# A nanobody against a cyanobacterial VapC toxin

A tryptophan on one of the target's helices is the landmark of this site, which also offers a strip of hydrophobic helical side chains and a loop bearing an arginine. The target is a VapC family toxin from a type II toxin-antitoxin system in Cyanophyceae, possibly just one domain of it, and the binder is a nanobody.

Target sequence: MPIWRNFEFFEVPCIRFLTNRSSGVLAKFWTVPRREIVMCDVVKAELFHGAWKSQRREENLRIYRQFCDQYVSLPFDGRAAETFGQVKANLERRGLIIGAYDLQIASIALANDLVLVTHNVKEFSRVDGLRWTDWE

Starting nanobody: QVQLQESGGGSVQAGGSLRLSCVASGSDSPFFLMDWYRQAPGKQRELVAGILINGIPFYGDFVKGRFTISRDNAKNTVYLQMDSLKPEDTAVYYCAARDLDFDDPDYPYWGHGTQVTVSS

In silico complex, binder last:
């Protein structure tokens, strides 16, 4: 099964925001076939940043590599960069702001015609044309 | 709040088997990672095995296929099946659990430990 058609796109910053107490997204994440989930390199960068600053760096790097290696991960590439410009200009005309990492994640999802899985609905709902769902 | 309770430790002769269990209470959802560590007197605590929420296990090098970790997310329980036990496996075995946390990936919950003693 090709993983690039309407598969859900998992956004990890929302997990951090949610899981200071909740892992509902993680519980559902486990039940969905791995081939139907696509990650992105921007989310991986945040995971690896946490690992590199941690006391058990080598252990955490190994854990996060093993976890992430289960999924295809999309880069912030030239197509995503062009989409980023369009989305950012649109937000500025509307007087709206979203975080730079979240903007990159949204642009990857848009450029690849994916559904973004996120609990950060307030921020991502500002992006015109972005399809999203909340697994919480 | 979150409490981890180990069970299944005890004394066994070399070549024998034990099954450890660890039940997590005080959490409404499964943990991203559940681990077993062990510590023998005078030695540093070392990783025995861990298992991710999606069922991917990993093991310390000394295990060499003798131990099997598994988990039951519905029961918030992790298991360690220990076969072909050796006297050098004698240690206190600790359960640990943690969530996926970008800010503090070293923040585990720990159990009280269960003694495993393997006599020759």
């Amino acid at each position: 099964m090709p993983i690039w058609r309407n598969f859900e796109f998992f956004e990890v910053p929302c997990i951090r925001f949610l899981t200071n107490r909740s892992s509902g997204v993680l519980a559902k994440f486990w039940t969905v076939p791995r081939r139907e989930i696509v990650m992105c390199d921007v989310v991986k960068a945040e995971l690896f940043h946490g690992a590199w600053k941690s006391q058990r760096r080598e252990e955490n790097l190994r854990i996060y590599r093993q976890f992430c290696d289960q999924y295809v991960s999309l880069p912030f590439d030239g197509r995503a960069a062009e989409t980023f410009g369009q989305v950012k200009a649109n937000l500025e005309r509307r007087g709206l702001i979203i975080g730079a990492y979240d903007l990159q994640i949204a642009s990857i999802a848009l450029a690849n015609d994916l559904v973004l899985v996120t609990h950060n609905v307030k921020e991502f709902s500002r992006v015109d044309g972005l399809r999203w769902t909340d697994w919480e | 709040q979150v409490q981890l309770q180990e069970s299944g430790g005890g004394s066994v002769q070399a070549g024998g088997s034990l099954r450890l269990s660890c039940v997590a209470s005080g959490s409404d959802s499964p943990f991203f990672l559940m681990d077993w560590y062990r510590q023998a007197p005078g030695k540093q605590r070392e990783l025995v095995a861990g298992i991710l929420i999606n069922g991917i296990p990993f093991y310390g090098d000394f295990v060499k296929g003798r131990f099997t970790i598994s988990r039951d997310n519905a029961k918030n329980t992790v298991y360690l099946q220990m076969d072909s036990l050796k006297p050098e496996d004698t240690a206190v075995y600790y359960c640990a659990a943690r969530d996926l946390d970008f800010d503090d990936p070293d923040y585990p919950y720990w159990g009280h430990g269960t003694q495993v003693t393997v006599s020759s």

Every structure and binding change here comes from computation, and none has been measured. Numbering runs sequentially along each chain, with no antibody scheme. Substitutions are always in the binder, and each variant is built on the best design so far.

## The helical face and the CDRs

On Leu33→Pro in CDR1 with Phe102→Ile in CDR3, predicted binding suffers badly. Leu33 lies against the target's Ile63, and Phe102 against its Glu46 and Leu47. The variant cannot be placed reliably, so its new contacts are unknown. Proline may distort CDR1, but the two effects cannot be separated.

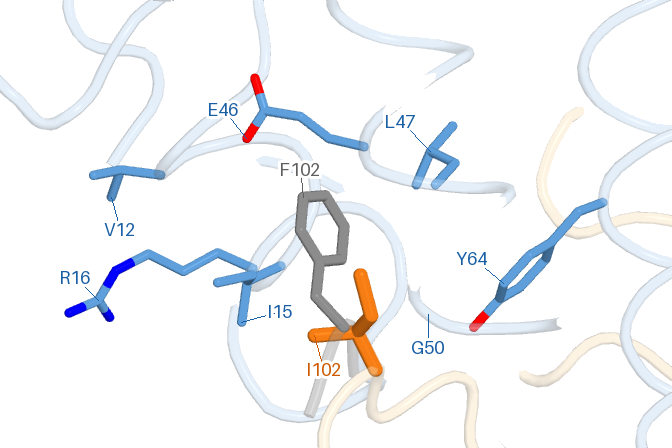
Phe102→Ile near the target's Glu46 and Leu47, with the old side chain gray, the new one orange and target residues blue. Throughout, dashed lines are the polar contacts of just the one model drawn; the description keeps to bonds found in a majority of the models.

Judged against the starting design, the CDR2 variant Ile53→Tyr, Asn54→Leu has a looser predicted hold. Originally, Ile53 touches the target's Leu26, while Asn54 rests on its Trp30 and makes a backbone hydrogen bond to its Arg34. No dependable pose emerges. Tyrosine may be too bulky, or leucine may suit the loop less well than asparagine, which often stabilizes turns.

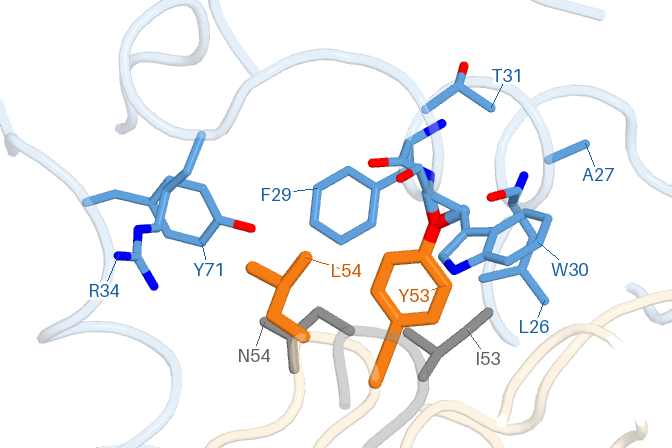
Ile53→Tyr and Asn54→Leu beside the target's Leu26, Trp30 and Arg34.

The next variant combines Ser29→Asn and Leu33→Phe in CDR1, Phe58→Tyr in CDR2 and Asp106→Glu in CDR3. Its modelled grip loosens, and its placement is uncertain. Ser29 only grazes the target, whereas Leu33 and Phe58 both meet its Ile63. Asp106 has the most to lose, with a salt bridge to the target's Arg56 and hydrogen bonds to Asn60 and the backbone of Gln55 and Arg56. A longer glutamate could upset that geometry, though any of the four may be responsible.

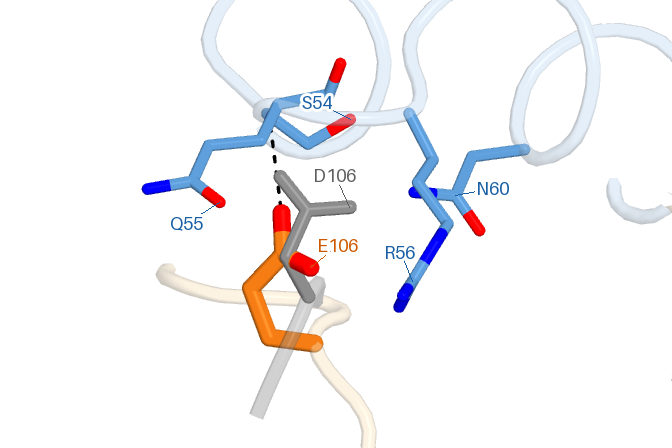
Asp106→Glu at the target's Ser54, Gln55, Arg56 and Asn60.

With Phe32→Ile in CDR1, Phe58→Asp in CDR2, and Leu100→Val and Pro105→Ile in CDR3, predicted binding falls sharply. In the starting design, Phe32 covers the target's Ile63, Tyr64 and Phe67, Phe58 its Arg62 and Ile63, Leu100 its Leu47 and Tyr64, and Pro105 its Gly50, Ser54 and Asn60. The variant finds no convincing pose, plausibly because so much hydrophobic packing is disturbed at once.

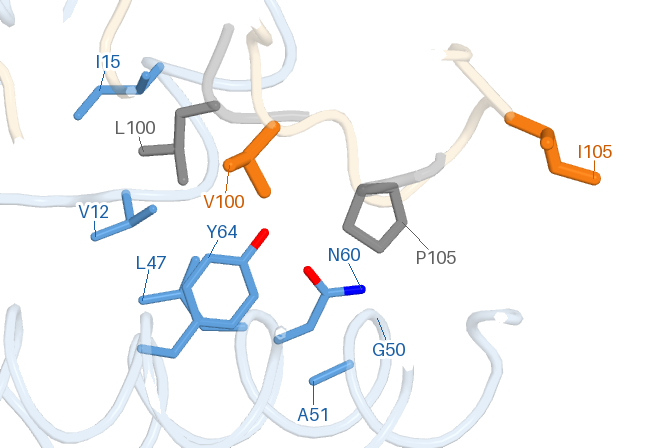
Leu100→Val and Pro105→Ile near the target's Leu47, Gly50, Asn60 and Tyr64, with the variant overlaid on the earlier design's pose.

Compared with the starting design, Phe32→Val with Asp103→Trp in CDR3 gives a weaker computed hold. These substitutions remove the ring from the helical patch and the charge that pairs with the target's Arg16. Either could matter, and the pose is too uncertain to show what replaces them.

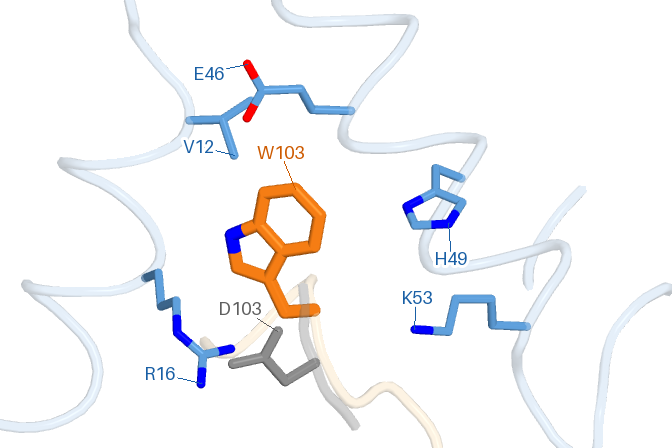
Asp103→Trp near the target's Arg16, Glu46 and Lys53.

## Around Arg56 and the rim

The binder's CDR3 is altered by Pro108→Arg, and its predicted grip tightens. Proline merely brushes the target's Arg56. Arginine forms a salt bridge with the target's Glu59, which apparently outweighs sitting near the like charge of Arg56. Elsewhere, the binder's Arg98 gains a hydrogen bond to Tyr64, and its Asp101 meets Thr19. This becomes the best design so far.

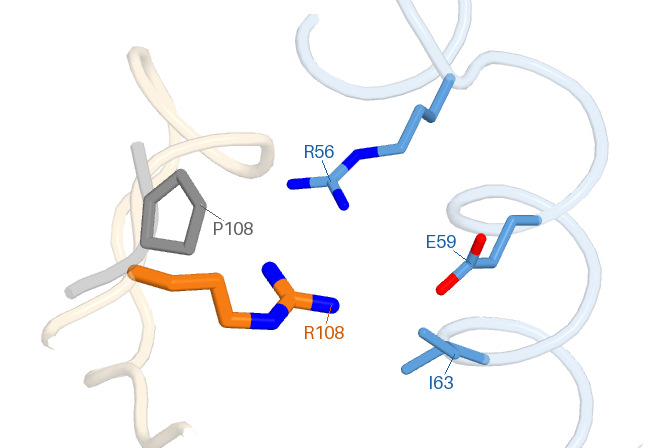
Pro108→Arg beside the target's Arg56, Glu59 and Ile63.

As for Ser27→Gln in CDR1, predicted binding is essentially unaffected. Serine's hydrogen bond to the target's Arg21 gives way to a glancing contact with its Ser23, and the binder's Asp101 leaves Thr19. These rim contacts seem to be worth little. Ser27 stays.

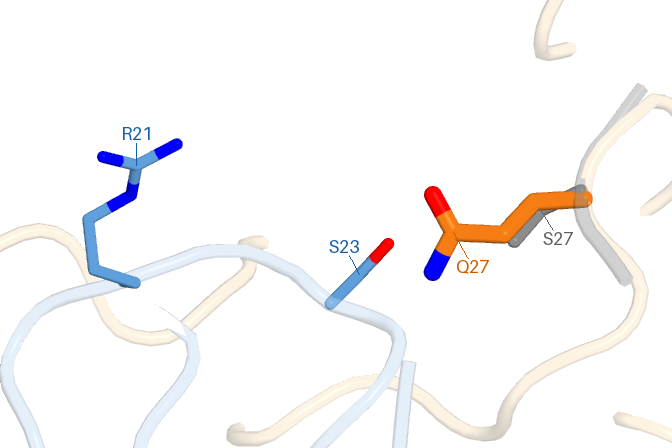
Ser27→Gln near the target's Arg21 and Ser23.

Set against the best design so far, Asp101→Tyr in CDR3 is predicted to hold about equally well. Aspartate touches the target's Thr19, while the tyrosine lies against its Leu18 and Arg21. One loop contact seems as good as another here, and Asp101 is retained.

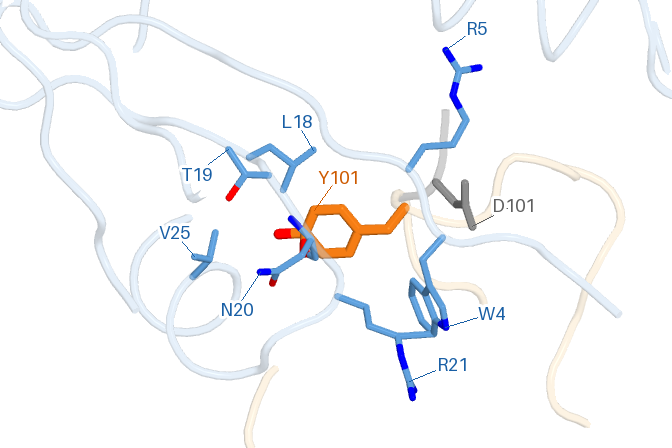
Asp101→Tyr by the target's Leu18, Thr19 and Arg21.

Ile56→Val in CDR2 together with Tyr107→Lys in CDR3 tightens the modelled grip. Valine keeps isoleucine's contact with the target's Gln70. Tyr107 only skims the target's Arg56, and lysine has no lasting partner. The binder's Asn54 now reaches Phe67, but the contacts do little else to explain the gain. Both substitutions carry forward.

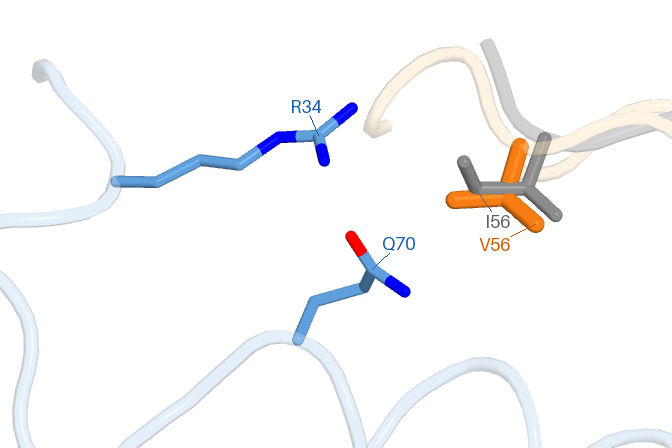
Ile56→Val near the target's Arg34 and Gln70.

On Val56→His with Arg98→Val in CDR3, predicted binding drops steeply. Histidine hardly reaches the target's Gln70, and valine loses arginine's hydrogen bonds to Asn60 and Tyr64. A few contacts appear elsewhere, but the binder's Ser29, Pro30 and Phe32 let go of the target's Ala27, Trp30 and Tyr64, respectively. That suggests the disturbance spreads into CDR1.

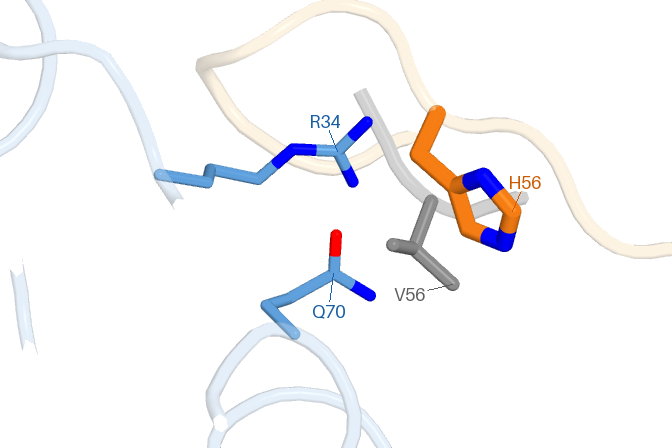
Val56→His near the target's Arg34 and Gln70.

## CDR3 against Leu47 and the neighboring loop

Next to the best design so far, Phe32→Leu with Phe102→Tyr has a far looser predicted hold. Leucine removes the ring that spans the target's Ile63, Tyr64 and Phe67, while tyrosine adds a hydroxyl to the ring beside its Glu46 and Leu47. No trustworthy pose results.

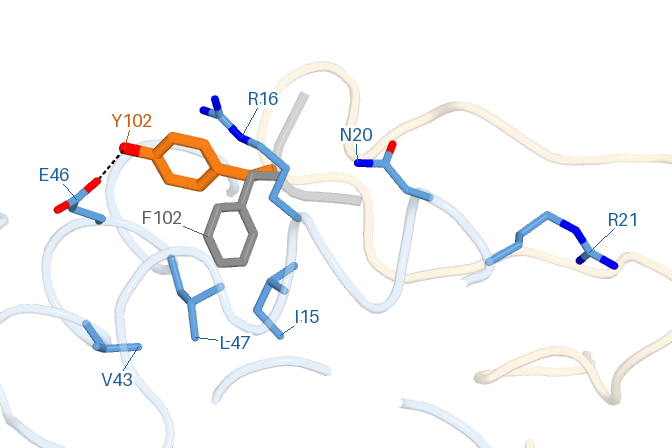
Phe102→Tyr near the target's Arg16, Glu46 and Leu47.

The binder is altered by Phe102→Tyr alone, and its computed grip loosens. The ring leaves the target's Glu46 and Leu47 for Thr19. The binder's Leu33 and Leu100 gain packing, but its Asn54 and Arg98 lose hydrogen bonds to Arg34 and Tyr64. This decline is milder than the previous one, which suggests that Phe32→Leu carries a cost of its own.

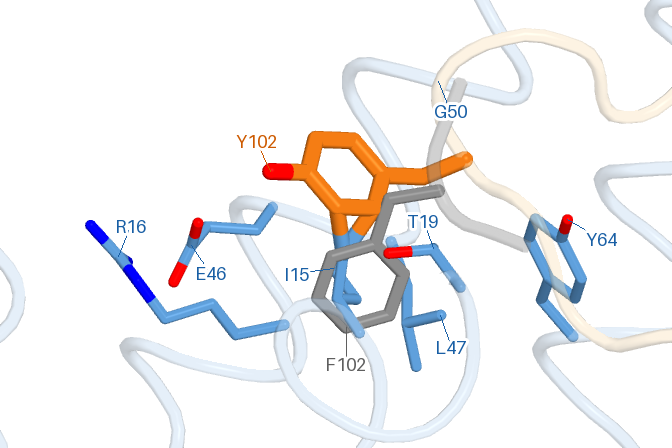
Phe102→Tyr among the target's Thr19, Glu46 and Leu47.

With Asp28→Thr in CDR1, Pro57→Thr in CDR2, and Asp99→Pro and Phe102→Tyr in CDR3, predicted binding improves. The first three positions make no persistent target contact before or after. This time Tyr102 keeps the target's Leu47, lies against its Leu18 and hydrogen bonds to the Leu18 backbone. The binder's Arg98 trades its bond with Tyr64 for a salt bridge to Glu59, and its Phe58 leaves Ile63 and Gln66.

Since tyrosine alone does worse, its companions must make the difference. Pro99 might reshape CDR3, but no variant isolates it. All four carry forward.

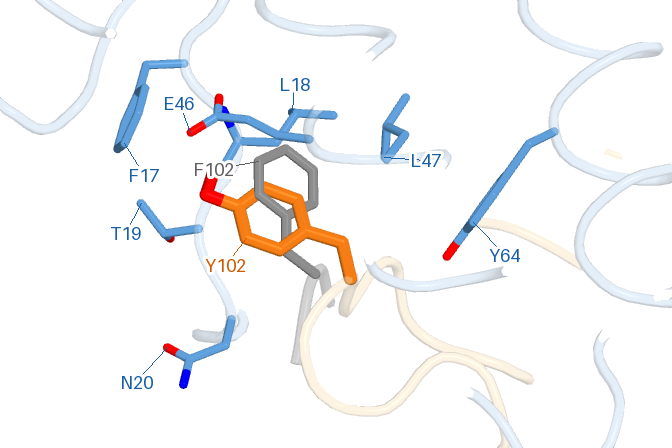
Phe102→Tyr among the target's Leu18, Thr19 and Leu47.

Judged against this new design, Tyr102→Val is predicted to hold neither more firmly nor more loosely. Valine gives up the target's Leu18, hydrogen bond included, but touches Thr19 and keeps Leu47. Neither ring nor hydroxyl appears essential in this setting. Tyr102 remains.

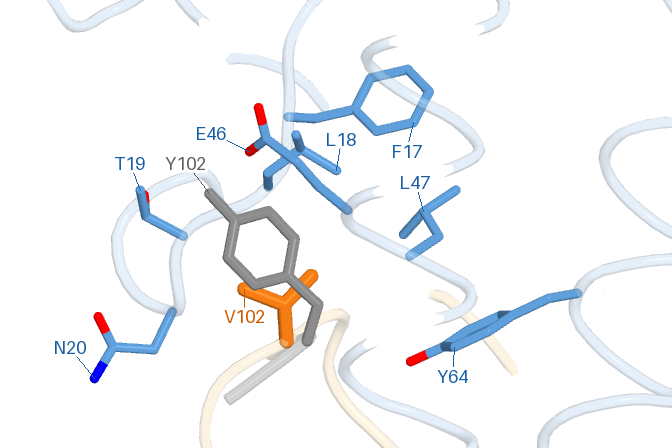
Tyr102→Val near the target's Leu18, Thr19 and Leu47.

## CDR2 near Phe67, and the edges of CDR3

Leu52→Ile and Thr57→Ala in CDR2, with Leu100→Phe and Lys107→Glu in CDR3, loosen the predicted grip. Position 52 keeps the target's Phe67 but swaps Gln66 for Ile63, and position 57 stays clear. Phe100 settles on the target's Leu18 and Leu47, where leucine makes only light contacts, and Glu107 gains a salt bridge to its Arg21. However, the binder's Leu33 leaves Ile63, and its Asn54 loses hydrogen bonds to Arg34 and Tyr71. Those losses may outweigh the gains.

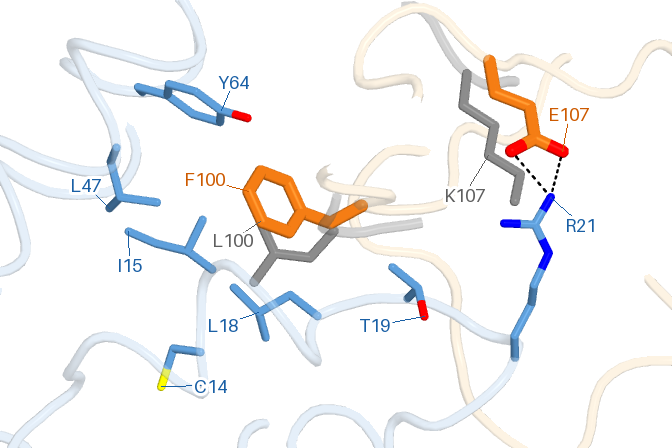
Leu100→Phe and Lys107→Glu near the target's Leu18, Arg21 and Leu47.

On Asn54→Ser with Arg98→Ser, predicted binding suffers. Asn54's contacts with the target's Arg34, Phe67 and Tyr71 are replaced by a hydrogen bond to Gln70, and Ser98 cannot reproduce the salt bridge to Glu59. Extra packing elsewhere in CDR3 apparently fails to compensate.

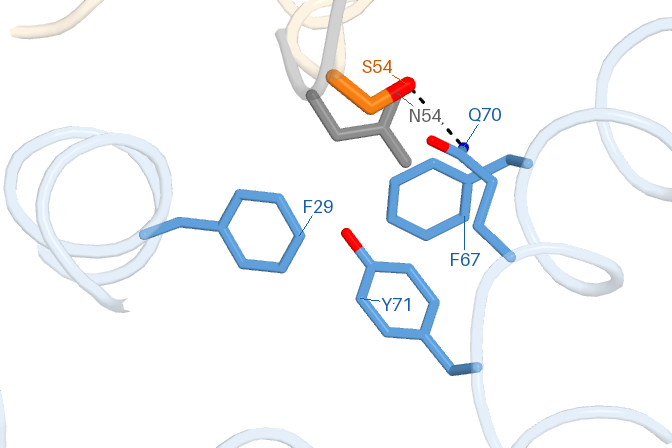
Asn54→Ser near the target's Phe67, Gln70 and Tyr71.

Relative to the best design so far, Phe32→Asn with Asn54→Phe has a much weaker modelled hold, with no reliable pose. The pair puts a polar group at the target's hydrophobic Ile63, Tyr64 and Phe67 patch, and a bulky ring where asparagine bonds to Tyr71. Both look like chemical mismatches, though neither is tested alone.

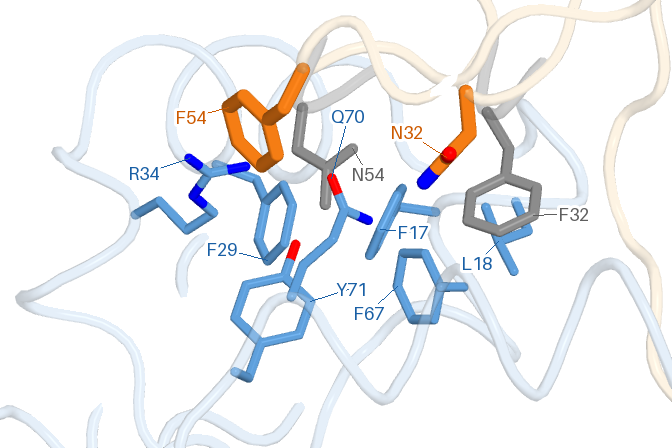
Asn54→Phe and Phe32→Asn near the target's Arg34, Phe67 and Tyr71.

The binder's CDR3 is altered by Asp103→Glu, and its predicted grip stays about as it was. Aspartate now only grazes the target's Lys53, and glutamate adds faint contacts with Thr19 and Asn20. The extra length seems to find no firm partner, and Asp103 is kept.

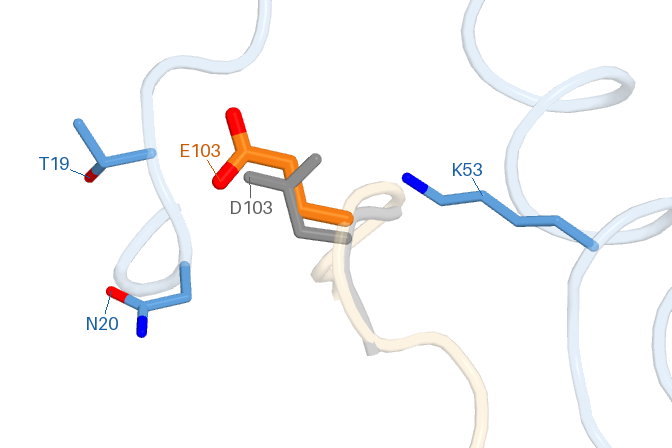
Asp103→Glu near the target's Thr19, Asn20 and Lys53.

## What this target wants from a binder

The best design overall carries Asp28→Thr, Ile56→Val, Pro57→Thr, Asp99→Pro, Phe102→Tyr, Tyr107→Lys and Pro108→Arg. It is predicted to bind far better than the starting nanobody, with moderate confidence in the modelled interface.

Final nanobody: QVQLQESGGGSVQAGGSLRLSCVASGSTSPFFLMDWYRQAPGKQRELVAGILINGVTFYGDFVKGRFTISRDNAKNTVYLQMDSLKPEDTAVYYCAARPLDYDDPDKRYWGHGTQVTVSS

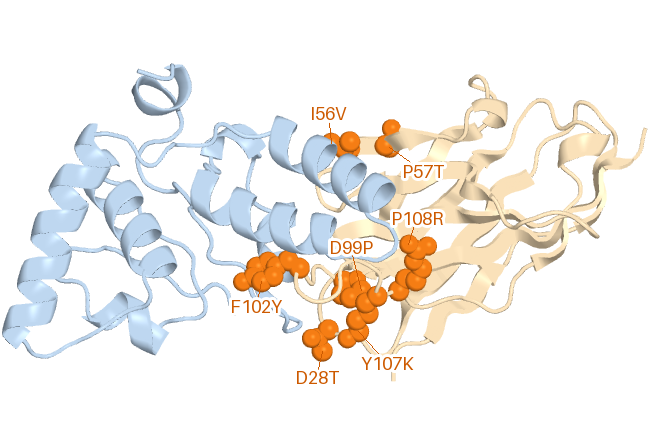
The final complex, with the target pale blue, the binder pale orange and side chains that differ from the start as orange spheres.

The predictions favor hydrophobic cover on the helices. The binder's Phe32 spans Ile63, Tyr64 and Phe67, flanked by Leu33 and Leu52, while its Pro30 and Ile53 sit against Leu26 and the landmark Trp30. At the edge of that patch they favor Asn54, which hydrogen bonds to the target's Arg34 and Tyr71, and a compact Val56 against its Gln70.

In CDR3, they favor arginines at 98 and 108 facing the target's Glu59, and Pro108→Arg is the only gain traced to a single substitution. The binder's Pro105 and Asp106 fit closely against the loop around the target's Arg56. Position 102 needs a side chain that can reach the target's Leu47, and tyrosine or valine serves in the final setting. Positions 27, 101 and 103 tolerate the single substitutions tried.

Avoid replacing Phe32, Asn54 or Arg98. Every variant that does so has weaker predicted binding, although each also changes something else. Be wary, too, of gaining rim contacts at the expense of established ones, and of assuming that a substitution behaves the same way once the surrounding loops have changed.